Student: A helix tryptophan sits in the site on our target, a DUF4365 domain-containing protein from Bacillales. The target sequence is: MQFVTTPGVERLGSRDWNLIITIVTRLYQDNEYFLSFEAKTGNTVVTDGNENHLCTIDKLIFPPYVKVWAIYGDDGNSKYYTFLLPEEY

The starting nanobody is: QVQLQESGGGLVQAGGSLRLSCAASGTIFDFEMMGWYRQAPGKERELVAGINTELITIYADSVKSRFTISRDNAKNTVYLQMNSLKPEDTAVYYCAATDPDDDDFKYWGQGTQVTVSS

Predicted complex (target, then binder):
């Protein structure tokens, strides 16, 4: 499993990438292939592509007012998640 | 105290390769994550690559097929193999590592300059 960031996500600065990777890896094991990260009152809420709640993280892992998506991909050689801003889709 | 020392930077022609190394000292614990950030003049510091103790990797999309991060947990050392270098890779490259208690990148090296000429 690999992880990739787009330019929009790269410019968000230093992030707790080990925590983020850990969360996504666990959700991958639950077959969650589209993840939306959104800040809510000092926490981070993770939903799927249908706005169903998946988990809540008790810290801001991305800046407030930013929504970040993590989308699973498989190109035949590698399995990966790409972190992107919705406007980069 | 924890110190990170980068090496391997320099001047290289476009299409060339460099290998960066970063050795940690002043600790006996493994960092949960080590990585590389870069900053070009007038630009924001950006993630290049990261690797955790389970060898799970993250890359900026712009470098994914060209750069390879690796680590030697026994030596507390992280490496960045940079192939097919482009002028836009020109930056100061910083080694970074997480505090075991904080999850954020807390420890930073002084940086090593990479200059890619056309």

How do they meet?

Tutor: All structures and binding changes here are predictions, not measurements. Numbering runs sequentially along each chain, without an antibody scheme. The binder's CDR2 loop pairs backbone to backbone with the target strand at Phe3 and Thr5, while binder Met33, Leu47 and Ile58 rest against that tryptophan, Trp17. The acidic CDR3 loop lies near target Asp16 and Lys59.

Student: Does editing binder glutamate 32 to aspartate and phenylalanine 105 to proline leave binding unchanged?

Tutor: No, predicted binding goes up, and this becomes the template, our best design so far. Asp32 touches target Asn18 without the former hydrogen bond. Phe105 grazes target Ser14, Arg15 and Trp17, whereas Pro105 grazes only Ser14. New salt bridges, from binder Lys64 to target Asp75 and binder Asp103 to target Lys59, may help, though neither edit can take sole credit.

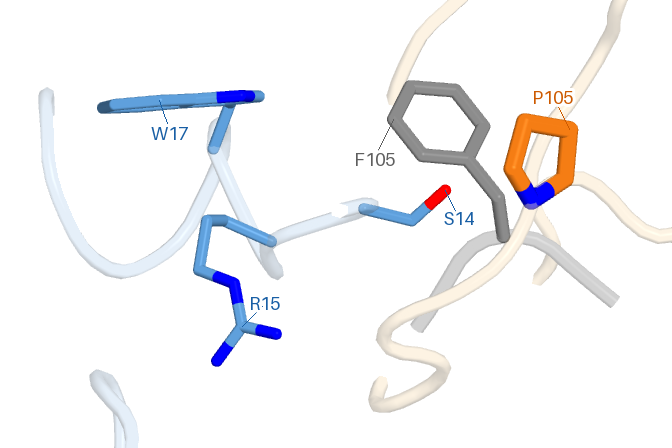
Phenylalanine 105 to proline, with the old side chain gray, the new one orange, and target Ser14, Arg15 and Trp17 blue. Each close-up shows one of several predicted models, with close polar atoms joined by dashes; the text follows the consensus of the predictions, so the two can differ.

Student: Does the aspartate 101 to asparagine design hold the target more tightly?

Tutor: Seemingly not; its modelled grip stays similar, so the template stands. Asp101 has no steady contact, and Asn101 only brushes target Asp16 and Lys59.

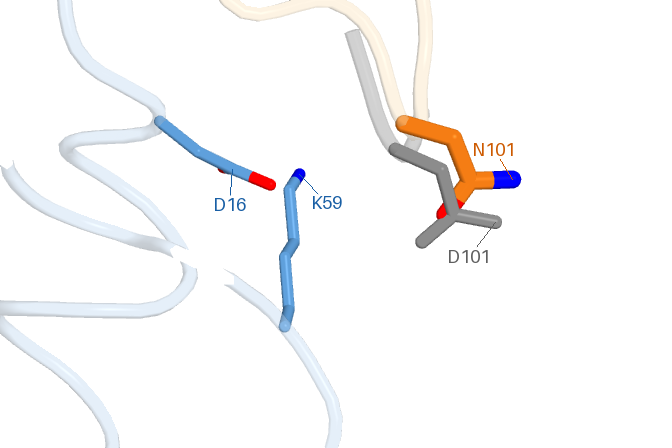
Aspartate 101 to asparagine, beside target Asp16 and Lys59.

Student: Does isoleucine 58 to serine outperform the template?

Tutor: No, it is predicted to underperform badly. Ile58 nestles against target Phe3, Thr5 and Trp17, while the serine design cannot be placed reliably. A small polar group probably leaves that largely hydrophobic patch unfilled.

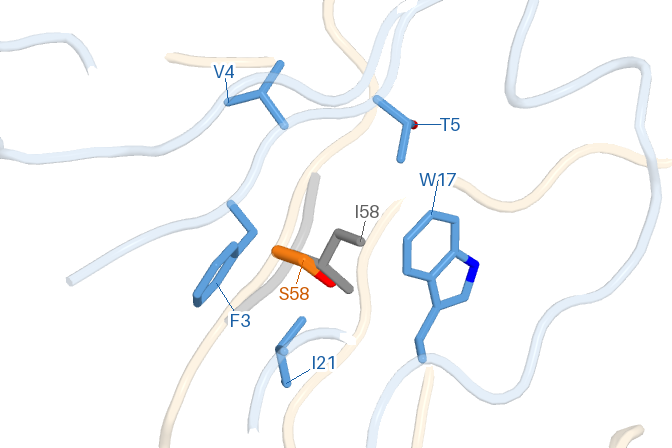
Isoleucine 58 to serine, laid onto the earlier pose, with target Phe3, Thr5 and Trp17.

Student: Would isoleucine 58 to methionine make a stronger or weaker candidate?

Tutor: Much weaker, the prediction suggests. Methionine still reaches target Phe3 and Trp17 but loses Thr5. Hydrophobicity alone seems insufficient; a flexible, unbranched chain may fit poorly.

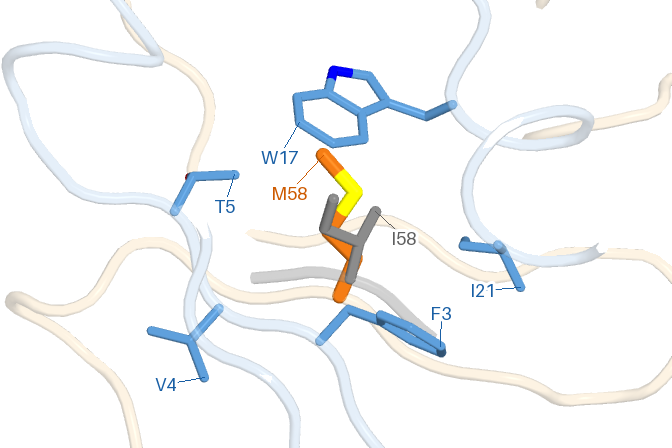
Isoleucine 58 to methionine, among target Phe3, Thr5 and Trp17.

Student: True or false: aspartate 101 to leucine with proline 105 to leucine binds less tightly than the template.

Tutor: True, as modelled. Neither leucine finds a steady partner, and Pro105's light touch on target Ser14 goes. Despite new packing elsewhere, binder Lys64 loses target Asp75 and Tyr80, which may explain the decline.

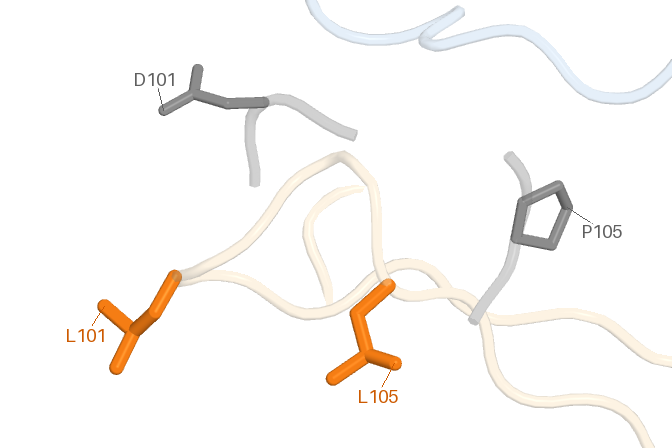
Aspartate 101 to leucine and proline 105 to leucine, with the old binder laid onto the new pose.

Student: Do aspartate 32 to leucine and threonine 57 to isoleucine leave binding unchanged?

Tutor: No, computed binding drops sharply. Position 32 still touches target Asn18, and 57 keeps its backbone hydrogen bond to target Phe3, so the contacts don't explain it.

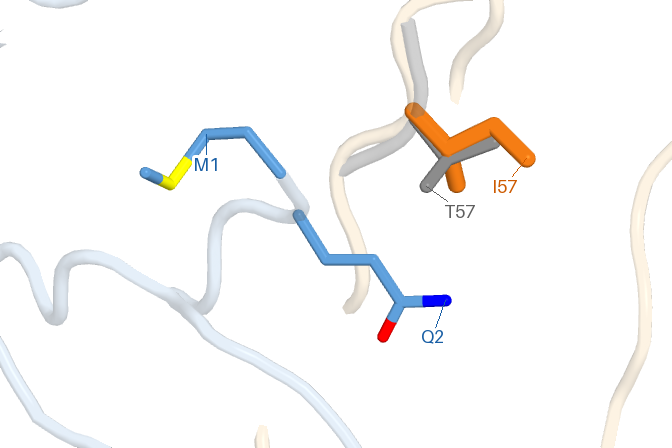
Threonine 57 to isoleucine, near target Met1 and Gln2.

Student: Does tyrosine 59 to glutamine with aspartate 102 to phenylalanine hold on more tightly?

Tutor: Seemingly not; the predicted grip loosens. Gln59 preserves the backbone bonds to target Phe3 and Thr5, but Phe102 loses aspartate's faint contact with target Asp16. Binder Lys64's salt bridge also disappears. Either edit could be responsible.

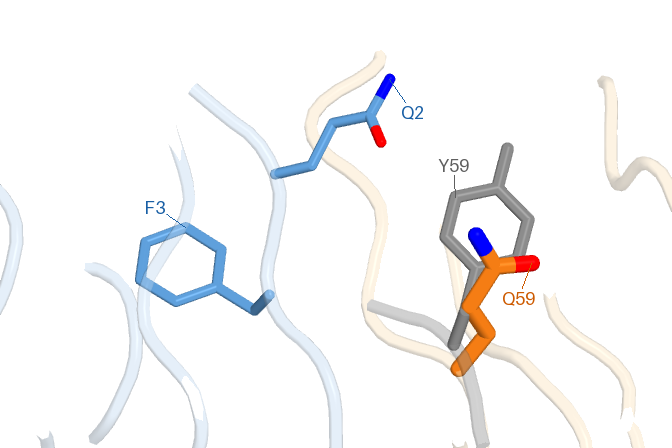
Tyrosine 59 to glutamine, beside target Gln2 and Phe3.

Student: Does aspartate 103 to glycine outperform the template?

Tutor: No, they are expected to perform alike, and the aspartate stays. It forms a salt bridge with target Lys59 but presses against the like-charged target Asp16. Glycine merely skims both, so losing attraction and repulsion together may balance out.

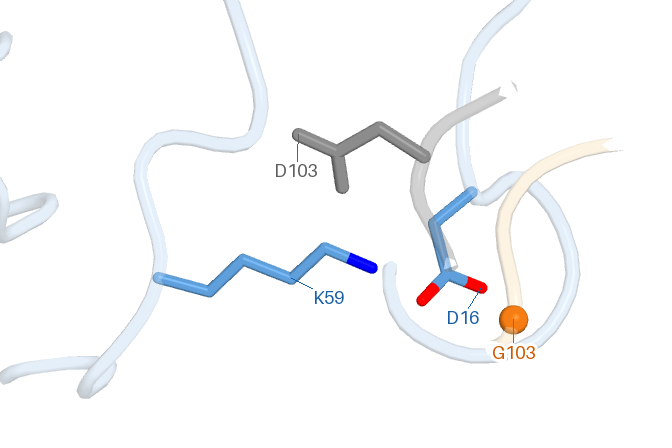
Aspartate 103 to glycine near target Asp16 and Lys59, with the old binder laid onto the new pose.

Student: Would aspartate 32 to glutamine with tyrosine 59 to phenylalanine be stronger or weaker?

Tutor: Weaker, by prediction. Gln32 loses the contact with target Asn18, while Phe59 keeps both backbone bonds. The lost contact or tyrosine's missing hydroxyl could matter.

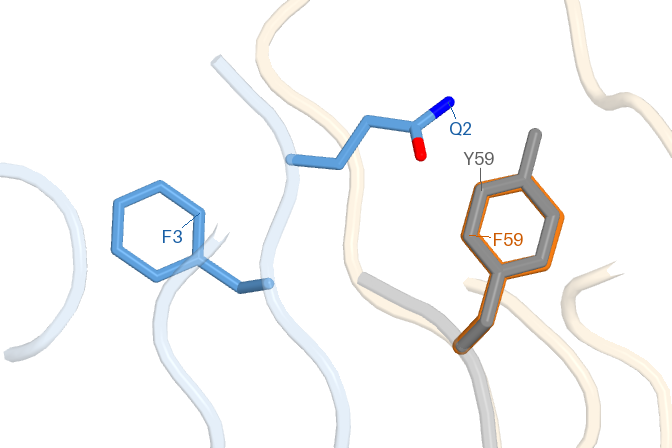
Tyrosine 59 to phenylalanine, beside target Gln2 and Phe3.

Student: True or false: isoleucine 56 to leucine with isoleucine 58 to leucine binds less tightly.

Tutor: False; it is predicted to bind more tightly and becomes the template. The target partners are unchanged: Phe3 and Ile21 for position 56, and Phe3, Thr5 and Trp17 for 58. Binder Met33 gains target Ile21, and binder Leu47 gains target Glu10. Moving the branch one carbon outward may improve the fit at either position or both.

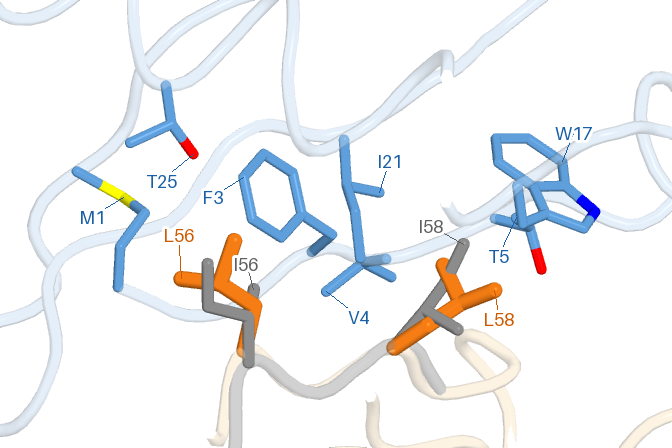
Isoleucine 56 to leucine and isoleucine 58 to leucine, with target Phe3, Thr5, Trp17 and Ile21.

Student: Does threonine 53 to serine leave binding unchanged?

Tutor: Yes, essentially unchanged in the model, so the template keeps threonine. Neither residue steadily touches the target, which may be why a methyl group matters little.

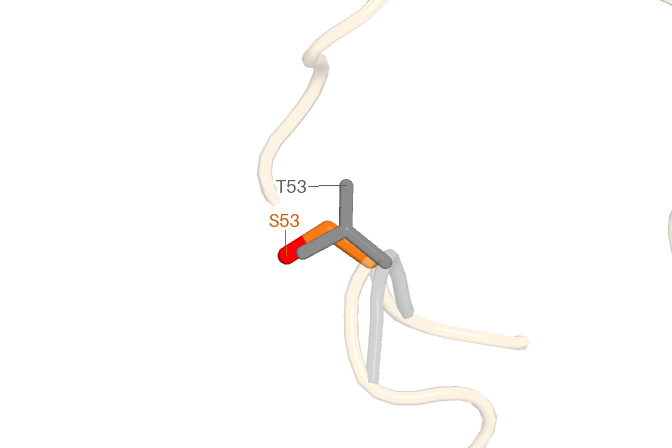
Threonine 53 to serine, with no target residue close enough to draw.

Student: Does tyrosine 59 to tryptophan with aspartate 104 to asparagine grip more tightly?

Tutor: Seemingly not; its computed grip loosens greatly. Trp59 keeps the strand pairing and adds a hydrogen bond to target Thr5, but loses tyrosine's packing against target Gln2. Asn104 retains the hydrogen bond to target Ser14. The bulkier ring or the lost charge could be to blame.

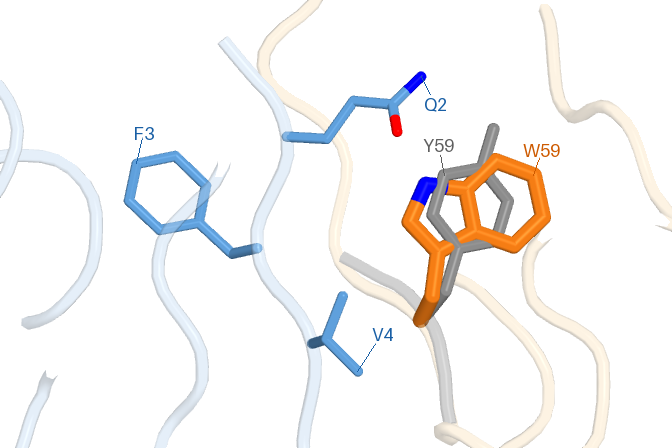
Tyrosine 59 to tryptophan, near target Gln2, Phe3 and Val4.

Student: Does methionine 33 to alanine with leucine 56 to isoleucine outperform the template?

Tutor: No, it falls far short in prediction, with no trustworthy placement. In the template, Met33 touches target Asn18 and Ile21, and Leu56 touches target Phe3 and Ile21. Earlier designs accommodate Ile56, so shortening Met33 is the likelier cause, though it isn't isolated.

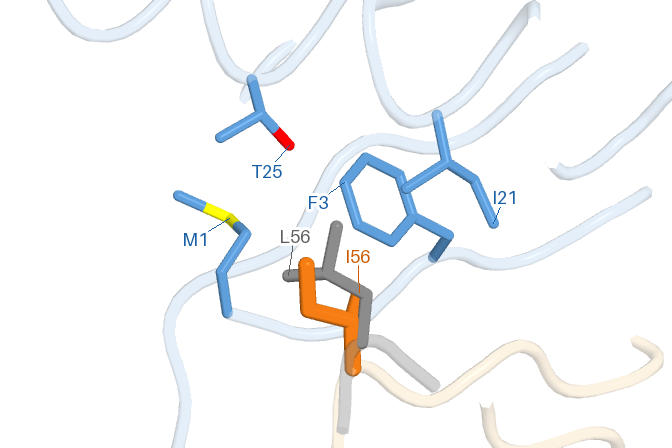
Leucine 56 to isoleucine, with target Phe3, Ile21 and Thr25.

Student: Would threonine 57 to proline make a stronger or weaker candidate?

Tutor: Stronger, the model suggests, and it becomes the template. Proline keeps the backbone bond to target Phe3, which its carbonyl can accept, and adds packing against target Gln2. Binder Leu58 gains target Val4, although Leu56 loses target Phe3. The ring may hold CDR2 in a shape suited to strand pairing.

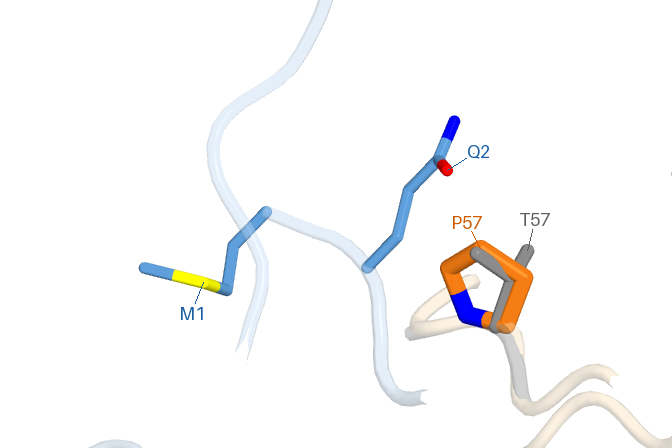
Threonine 57 to proline, beside target Met1 and Gln2.

Student: True or false: proline 57 to serine with tyrosine 59 to phenylalanine binds less tightly.

Tutor: True, predicted binding weakens. Ser57 keeps its backbone bond but loses target Gln2, while Phe59 retains tyrosine's contacts. Losing proline's rigidity and packing is a plausible cause, but the hydroxyl at 59 may count too.

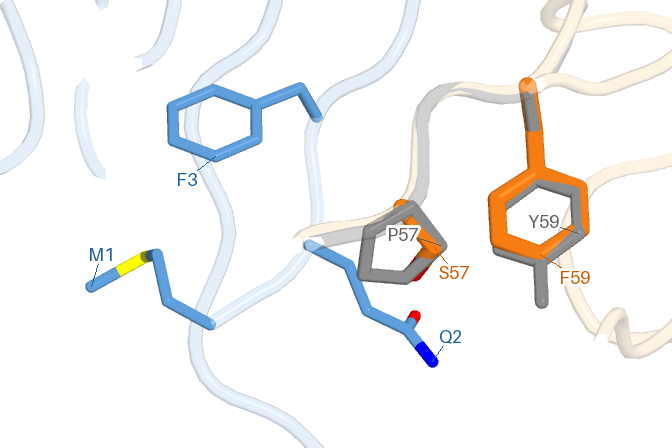
Proline 57 to serine and tyrosine 59 to phenylalanine, with target Met1, Gln2 and Phe3.

Student: Does proline 57 to tyrosine leave binding unchanged?

Tutor: No, modelled binding falls steeply. Tyr57 keeps proline's contacts and even adds a backbone bond to target Met1, but binder Leu58 loses target Val4. Loop shape may matter more than an extra bond.

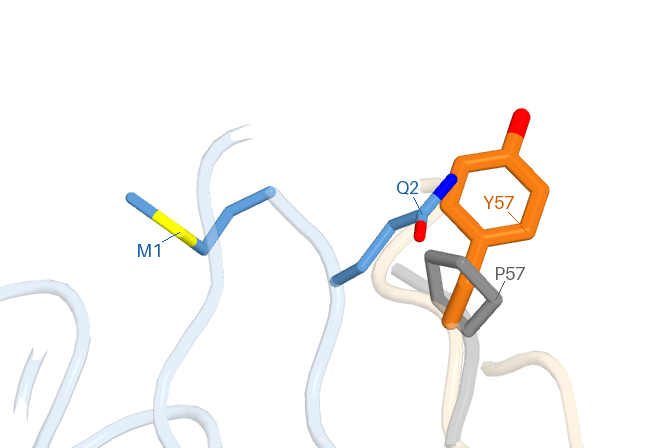
Proline 57 to tyrosine, near target Met1 and Gln2.

Student: Does methionine 33 to histidine with proline 57 to asparagine hold on more tightly?

Tutor: Seemingly not; the expected grip is far looser, and no dependable pose emerges. Met33 lies against target Trp17 and Asn18, and Pro57 against target Gln2. Polar replacements might disrupt either patch.

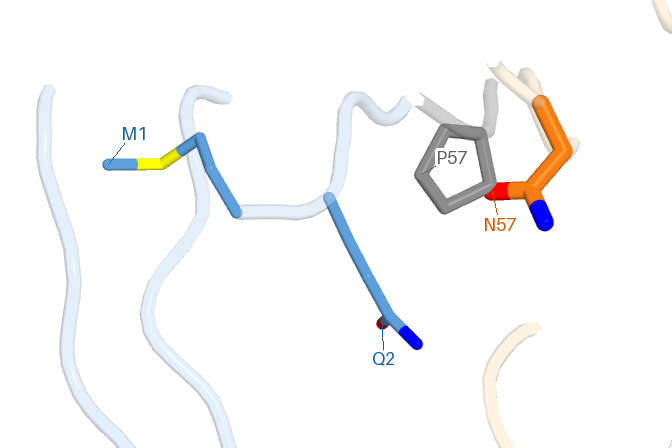
Proline 57 to asparagine, with target Met1 and Gln2.

Student: Does proline 57 to phenylalanine with aspartate 101 to asparagine outperform the template?

Tutor: No, it is predicted to underperform by a wide margin. Like tyrosine, Phe57 adds a backbone bond to target Met1, while binder Leu58 loses target Val4 and Thr5. Position 101 loses only faint contacts. Since Asn101 alone is neutral on an earlier template, suspicion falls on Phe57.

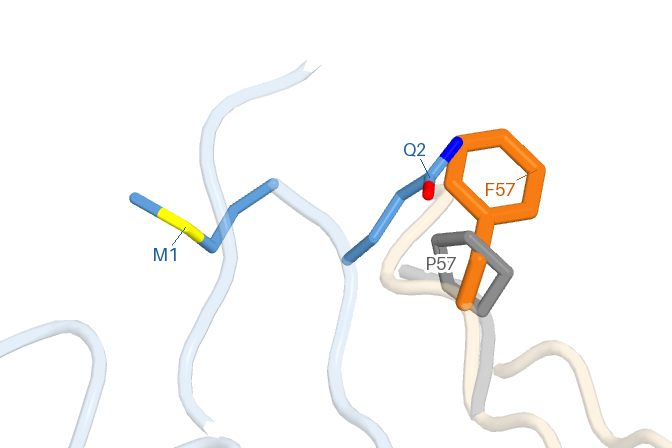
Proline 57 to phenylalanine, beside target Met1 and Gln2.

Student: Would proline 57 to asparagine with tyrosine 59 to histidine be stronger or weaker?

Tutor: Far weaker, as computed. The backbone bonds survive, but both positions lose target Gln2, and binder Lys64 loses its salt bridge to target Asp75. Strand pairing alone appears insufficient.

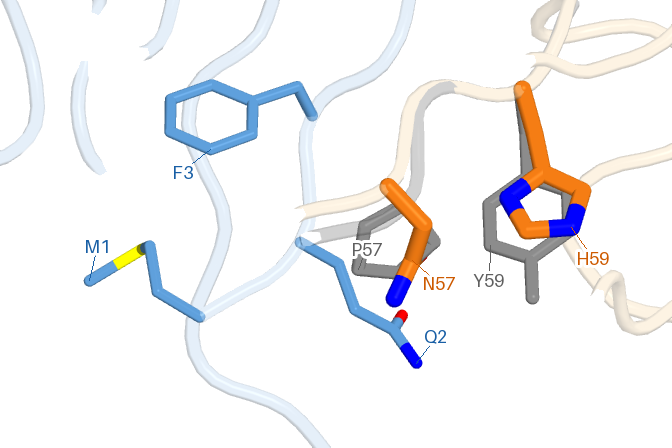
Proline 57 to asparagine and tyrosine 59 to histidine, with target Met1, Gln2 and Phe3.

Student: Which design is best overall?

Tutor: The template carrying Asp32, Leu56, Pro57, Leu58 and Pro105. It has a confidently modelled interface and is predicted to bind far better than the start. Its sequence is: QVQLQESGGGLVQAGGSLRLSCAASGTIFDFDMMGWYRQAPGKERELVAGINTELLPLYADSVKSRFTISRDNAKNTVYLQMNSLKPEDTAVYYCAATDPDDDDPKYWGQGTQVTVSS

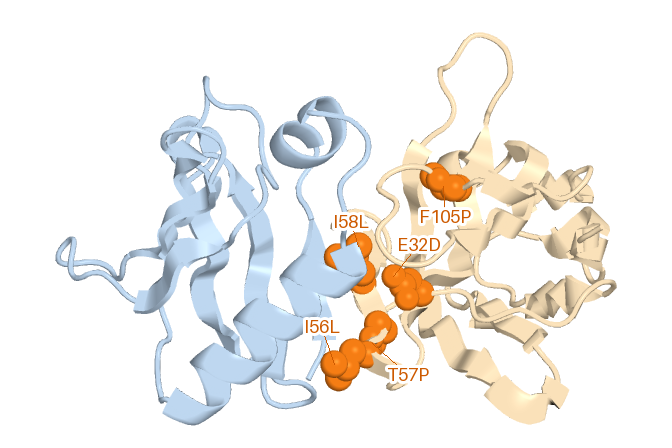
The final complex, with the target pale blue, the binder pale orange, and side chains that differ from the start as orange spheres.

Student: What does this target want from a binder?

Tutor: The predictions favor a CDR2 whose backbone pairs with target Phe3 and Thr5, supported by closely fitting side chains. That means rigid proline at 57 and tyrosine at 59, both against target Gln2, and branched hydrophobic leucines at 56 and 58, reaching target Ile21 and Trp17 respectively.

Around that core, they favor binder Met33 against target Trp17 and Asn18, short Asp32 and hydrogen-bonding Asn52 at that same asparagine, and salt bridges from binder Lys64 and Asp103 to target Asp75 and Lys59, though the latter bridge seems dispensable. Binder positions 53 and 101 tolerate conservative edits.

They disfavor serine or methionine at 58 and aromatic rings at 57. Designs with small polar residues replacing Pro57, or with Asp32, Met33 or Tyr59 replaced, also fare worse, though that evidence comes only from paired edits.